# Mutating a minibinder against an Aquimarina DUF2283 protein

The starting design was a 90-residue minibinder that laid a strand and a helix against its target, a DUF2283 domain-containing protein from Aquimarina. All structures and binding effects described here were computed rather than measured.

Target sequence: MTLYNYTVKDESKDAIVESGVGELFDLETVIPIEILSILELYEDEEGVITIKVRAGDFSYDINKIRSISA

Starting binder: SERLRELNDRSFELLDRLIALAKAEGLDVPEQKKPGMGDSPDSIAAGVFIVRLYAKAVLAKLGDKLSPEIREVIREILETAEEFEKEAAQ

The two are predicted to dock like this:
């Protein structure tokens, strides 16, 4: 089971207003897709993948949680 | 797996087609910024997720305003993502 975290920033306030955890394809339900304006996927130099979504005044950052497996 | 990578590649090909059709029809669709993609399993899953999310957003925002050509591309995107989920679960 692979988990992702997300944070929601209210850009009008420059403040984090929500955060949570879920499986990647379930996190779609937390995004107000009717007002989605920007989608971005990028990978940093360490290979960490970030999904960024802009919807109205809110920015969503979704990152894979490092899994600990036996 | 190579199949999962093929599904990701197809998803992005369909996304490019969707955006091109929407712009040709003068529709106001979300901006998709160019991904800096590796081909790791994580990059592949994220890519399919983002393309499905984009297609669902277009469908939700524009609904009945969408041409048959665009609706077909969206359908193909959603089918590709469904196949990806089934393949990834194996």
């Amino acid at each position: 089971m692979t988990l992702y975290n997300y944070t929601v920033k209210d850009e009008s306030k420059d403040a984090i207003v929500e955060s949570g955890v879920g499986e990647l394809f379930d996190l779609e339900t937390v995004i107000p897709i009717e007002i989605l304006s920007i989608l971005e996927l990028y990978e940093d130099e360490e290979g960490v993948i970030t999904i960024k979504v802009r919807a109205g005044d809110f920015s969503y950052d979704i990152n894979k949680i490092r899994s600990i497996s036996a | 797996s190579e199949r999962l990578r093929e599904l990701n590649d197809r998803s992005f090909e369909l996304l490019d087609r969707l955006i091109a059709l929407a712009k040709a029809e003068g529709l106001d669709v979300p901006e998709q910024k160019k991904p800096g993609m590796g081909d790791s399993p994580d990059s592949i899953a994220a890519g399919v997720f983002i393309v499905r999310l984009y297609a669902k957003a277009v469908l939700a925002k524009l609904g009945d305003k969408l041409s048959p050509e665009i609706r077909e591309v969206i359908r193909e995107i959603l089918e590709t993502a469904e196949e990806f989920e089934k393949e990834a679960a194996q």

The binder's strand paired with the target's through backbone hydrogen bonds from E31 and K33 to target S37 and L39. On the binder's second helix, F49, I50 and L53 covered a hydrophobic surface that included target F25, L36, L39, L41 and I51. Binder R52 and K56 formed salt bridges with target E28, as did binder D42 with target K64.

Each candidate was compared with its parent, the best design up to that point.

## A57→W

With A57→W introduced, the predicted verdict was weaker binding. The alanine, on the second helix, had rested against target L36. Tryptophan also reached target S37 and L39, but binder P30 lost its packing and binder E31 lost its backbone bond to target S37. The large ring probably crowded the start of the strand.

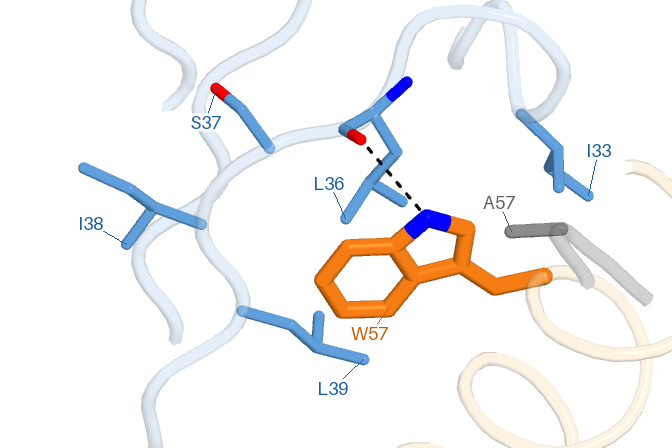
A57→W beside target I33, L36, S37 and L39, with the old side chain gray, the new one orange and target residues blue. In every panel, a dashed line is a polar contact in that particular model; some don't hold up in repeat predictions, and the text doesn't count them.

## A57→S

Applied to this binder, A57→S was predicted to be neutral. Serine kept the contact with target L36 and hydrogen-bonded to the backbone of target I33. A small side chain apparently fitted, though the new bond may only have repaid the cost of taking a hydroxyl out of water.

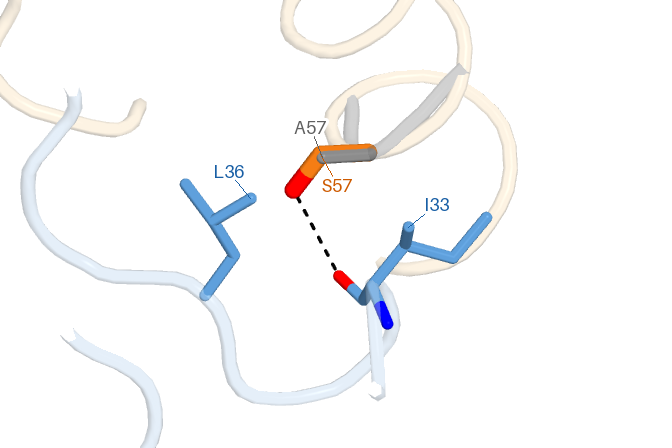
A57→S with target I33 and L36.

## P30→L + A57→F

With P30→L + A57→F in place, the modelled binder engaged the target worse than the parent did. Phenylalanine added contact with target I33, while leucine, in the loop before the strand, lost proline's contact with target L36. Binder E31 lost both backbone bonds, a plausible cause that could not be assigned to either mutation alone.

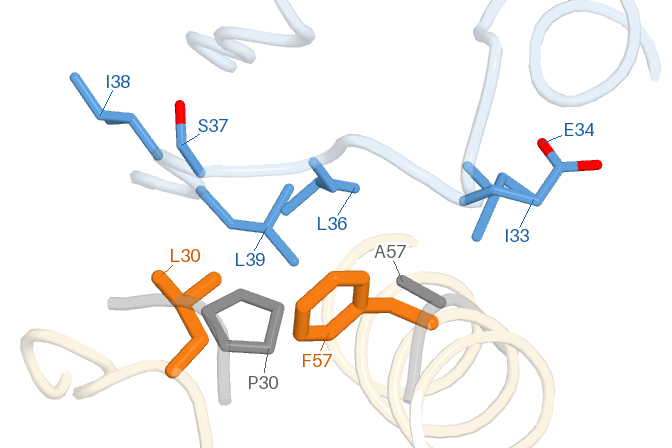
P30→L and A57→F near target I33, L36, S37 and L39.

## P30→L + A46→W

Given P30→L + A46→W, the binder was expected to bind far worse. No reliable bound arrangement emerged, so there were no new contacts to interpret. Binder A46 had sat against target L41 and I51, where tryptophan may have been too large, although the loop mutation could also have contributed.

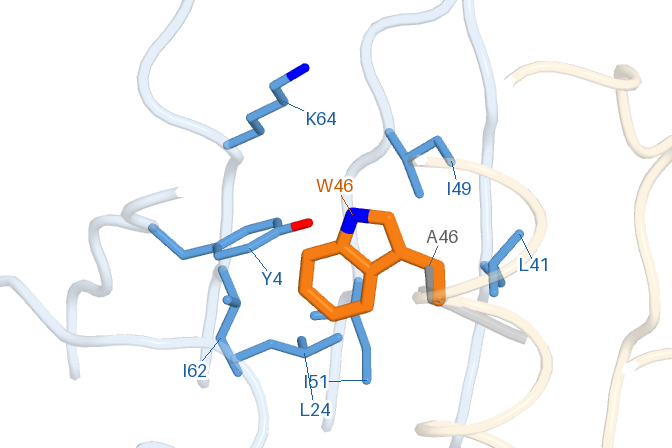
A46→W among target Y4, L24, L41, I49 and I51.

## G38→K

Introduced into a binder loop, G38→K was a neutral change for predicted binding. Glycine's backbone had hydrogen-bonded to target E43, whereas lysine found no lasting partner. That bond seemed dispensable.

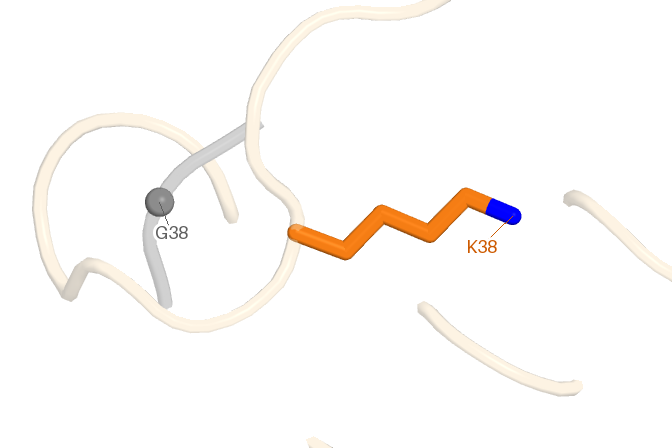
G38→K, with the old binder laid onto the new pose and no target residue close enough to draw.

## E31→W

For E31→W, the computed verdict was impaired binding. Glutamate had paired its backbone with target S37 and L39 and leaned on target I38. Tryptophan only grazed target S37, and binder K33 lost its backbone bond to target L39 too. The bulky ring appeared to disrupt the strand pairing.

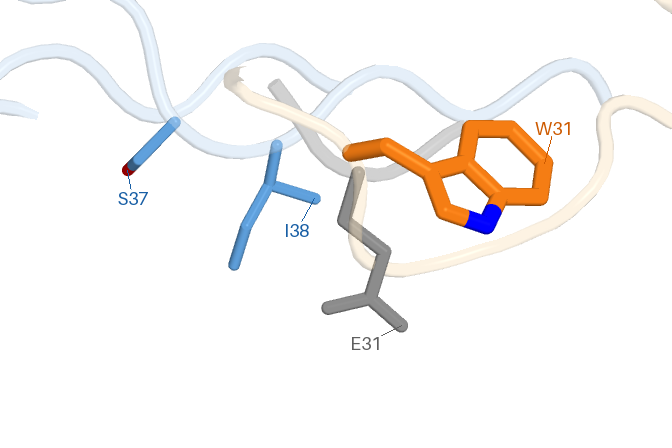
E31→W beside target S37 and I38.

## A46→F + R52→M

A46→F + R52→M, both on the second helix, was predicted to be detrimental. Phenylalanine reached further than alanine, touching target Y4, L24 and I49, but binder F49 and I50 lost some packing. Methionine stayed against target F25 without arginine's hydrogen bond to it or the salt bridge to target E28. Crowding, lost polar bonds or both could have outweighed the added contact.

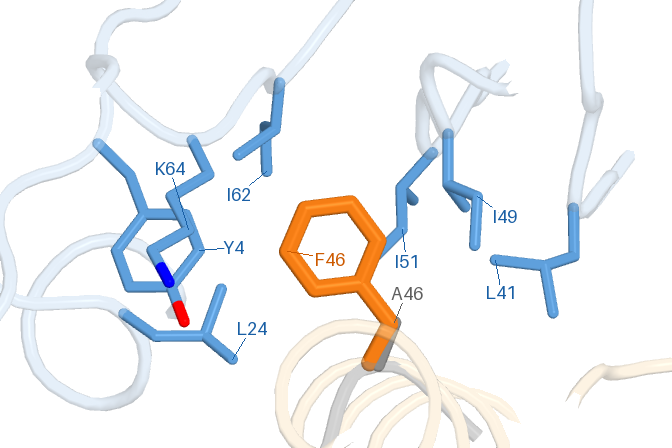
A46→F among target Y4, L24, L41, I49 and I51.

## E31→R + E85→R

With E31→R + E85→R, the target was predicted to be engaged about as well as by the parent. Binder R31 stopped touching target I38 but kept both backbone bonds, suggesting that pairing mattered more there than charge. On the third helix, R85 gave up glutamate's contact with target F25. The starting design remained the parent.

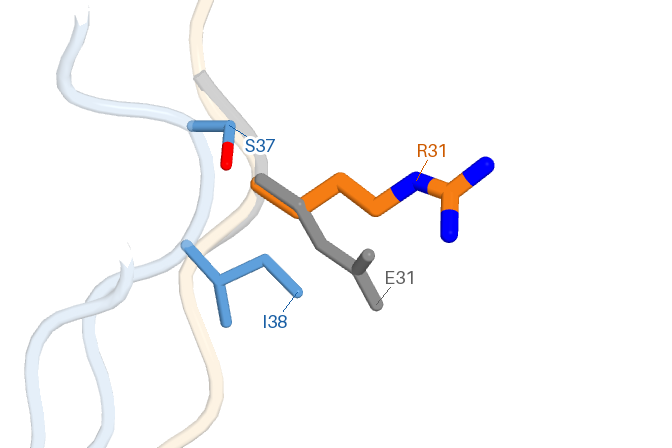
E31→R beside target S37 and I38.

## P35→R

Given P35→R, the binder was predicted to bind better. Proline, at the end of the strand, had only brushed target L41. Arginine formed backbone bonds with target L41 and E43 and lay against target Y42, while binder K33 gained a backbone bond to target L41. Proline lacks an amide hydrogen to donate, so replacing it probably let the pairing extend. This candidate became the parent.

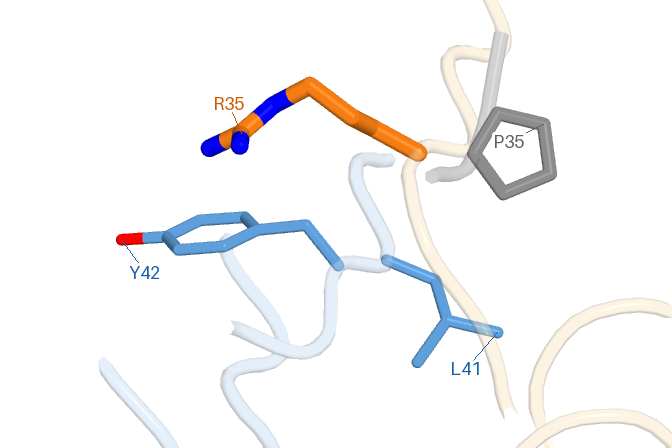
P35→R with target L41 and Y42.

## Q32→F + E85→K

Added to that parent, Q32→F + E85→K was an improvement in modelled binding. On the strand, phenylalanine packed against target L39, which glutamine had scarcely reached. On the third helix, lysine likewise firmed up a marginal contact with target F25. Better hydrophobic burial or added positive charge facing an acidic target could have helped, but neither mutation was tested alone. Both were carried forward.

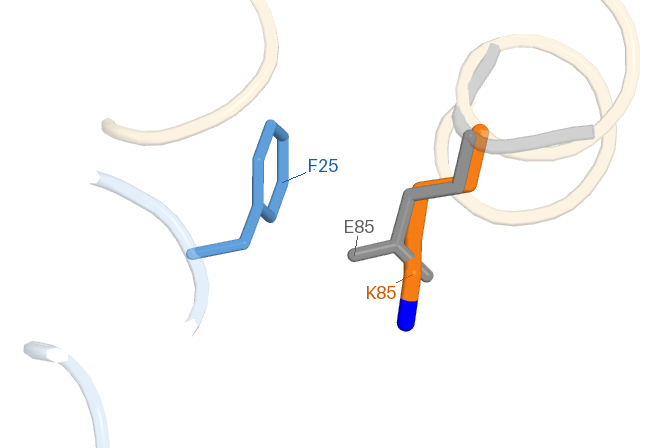
E85→K beside target F25.

## K33→W

For K33→W, the predicted verdict was no change. Like lysine, tryptophan made backbone bonds with target L39 and L41 and rested on target E40. The strand accommodated the ring here without evident benefit.

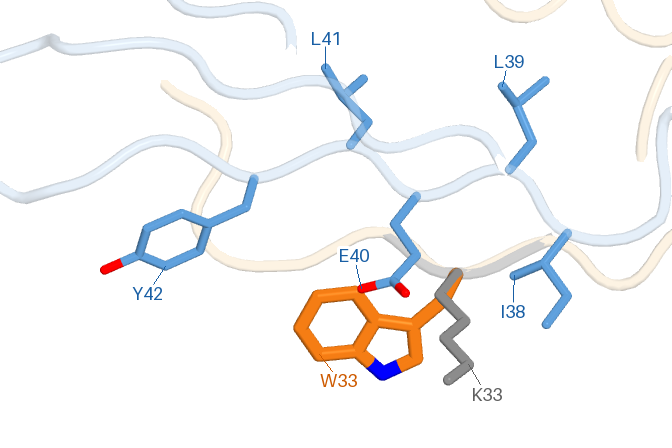
K33→W alongside target residues I38 to Y42.

## K33→Y

K33→Y was also predicted to be neutral. Tyrosine preserved the same backbone bonds and added contact with target I38, supporting the idea that this position worked mainly through its backbone.

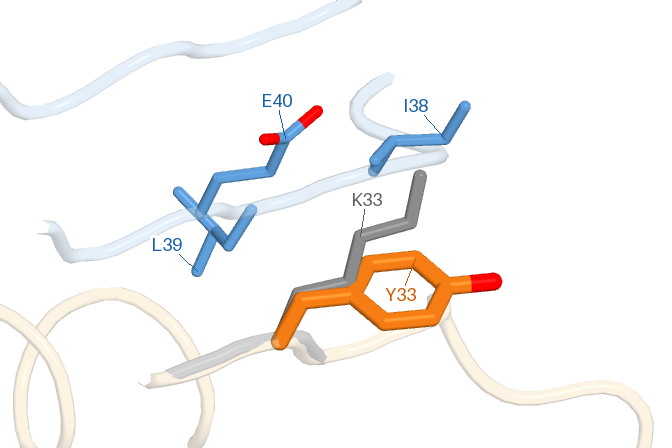
K33→Y with target I38, L39 and E40.

## A45→M + I50→V

With A45→M + I50→V on the second helix, modelled binding roughly matched the parent's. Methionine settled against target F25, which alanine had hardly touched, but binder F84 lost its contact there, perhaps an even trade. The smaller valine still reached target L39, L41 and I51.

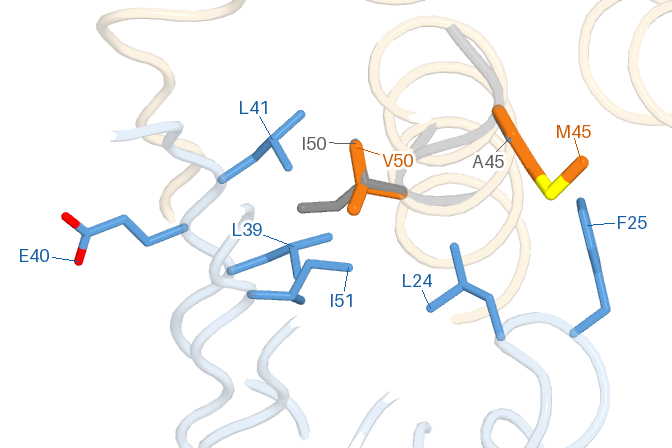
A45→M and I50→V near target L24, F25, L39, L41 and I51.

## R35→E + A57→S

Given R35→E + A57→S, the binder was expected to bind far worse. In the parent, R35 had made a salt bridge with target E40 besides its backbone bonds to target L41 and E43. Glutamate lost all of these. Serine traded packing on target L36 for hydrogen bonds to the backbone of target I33 and I35. Because A57→S alone had been neutral in the starting design, R35→E was the likelier cause, perhaps through repulsion from target E40 and E43.

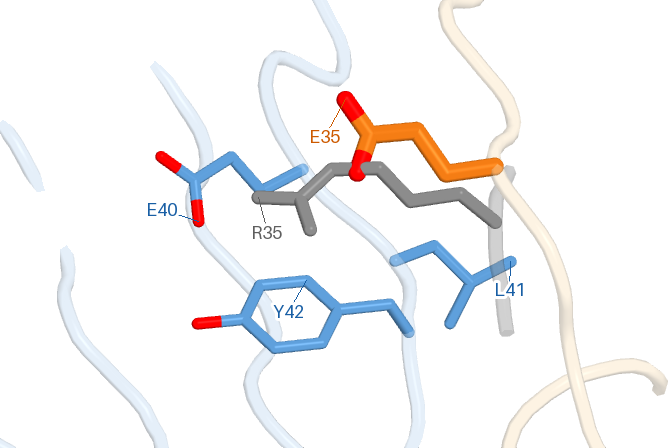
R35→E with target E40, L41 and Y42.

## K34→M

Introduced into the strand, K34→M was a neutral change in the predictions. Both side chains lay against target L41, so lysine's hydrocarbon stretch probably already supplied what methionine offered.

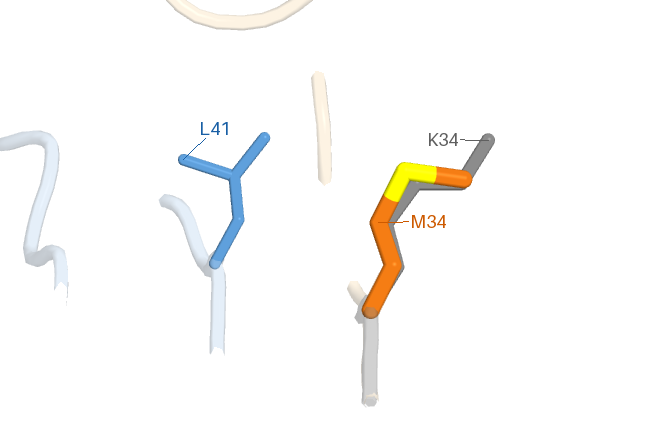
K34→M beside target L41.

## R52→Y

With R52→Y introduced, the computed verdict was essentially unchanged binding. Arginine had touched target F25 and formed a salt bridge with target E28. Tyrosine instead packed against that glutamate and hydrogen-bonded to it, apparently an adequate substitute.

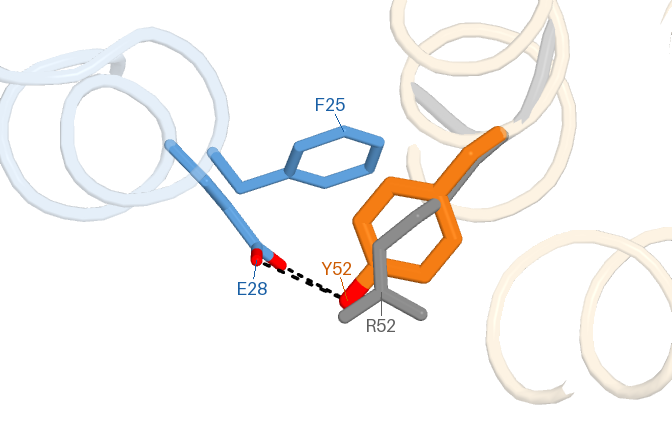
R52→Y with target F25 and E28.

## K33→E + K56→R

Applied together, K33→E + K56→R was predicted to be neutral. Binder E33 kept its backbone bonds despite placing a like charge near target E40, which lost its salt bridge to binder R35. That bridge therefore seemed inessential. On the helix, R56 retained the salt bridge to target E28 and added contact with target I33.

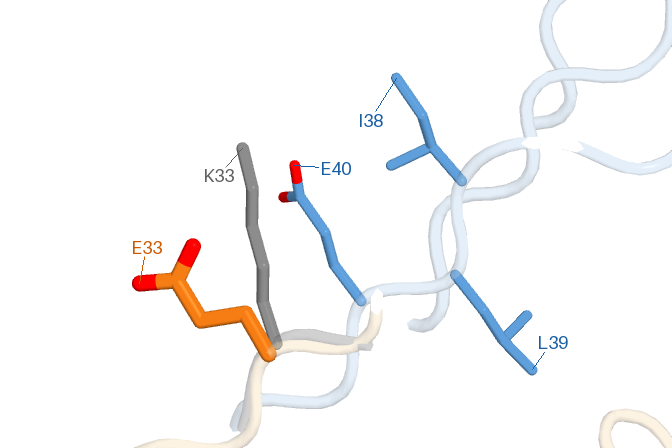
K33→E with target I38, L39 and E40.

## The best design and what this target wants

The best design carried Q32→F + P35→R + E85→K. It was predicted to bind far better than the start, with a confidently modelled interface.

Final binder: SERLRELNDRSFELLDRLIALAKAEGLDVPEFKKRGMGDSPDSIAAGVFIVRLYAKAVLAKLGDKLSPEIREVIREILETAEEFKKEAAQ

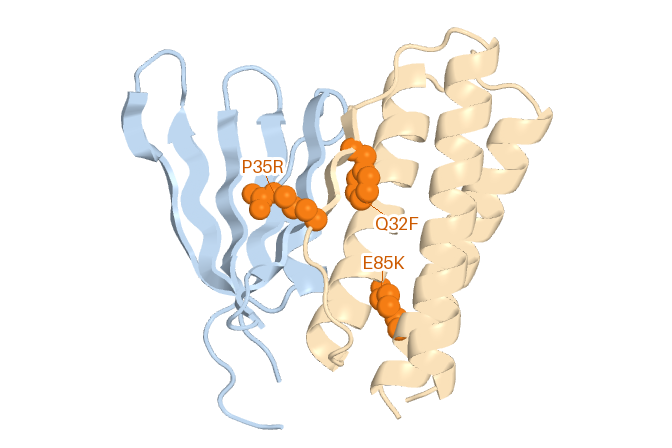
The final complex, with the target pale blue, the binder pale orange and the side chains that differ from the start as orange spheres.

Above all, the predictions favored unbroken backbone pairing between binder positions 31 to 35 and target S37 to E43. Binder position 35 did best with arginine, which offered an amide hydrogen and a positive charge beside target glutamates. Binder position 31 accepted glutamate or arginine, 33 took either charge or an aromatic ring, and 34 took lysine or methionine. Binder F32 and K85, against target L39 and F25, were favored as a pair.

On the second helix, the favored designs kept hydrophobic side chains at 49, 50 and 53, small ones at 46 and 57, and cationic or hydrogen-bonding partners for target E28 at 52 and 56. The predictions argued against tryptophan at binder positions 31 and 57 and proline at 35. Less directly, through paired mutations, they also argued against glutamate at 35 and aromatic rings at 46. Extra side-chain contact did not pay in any candidate that lost strand pairing.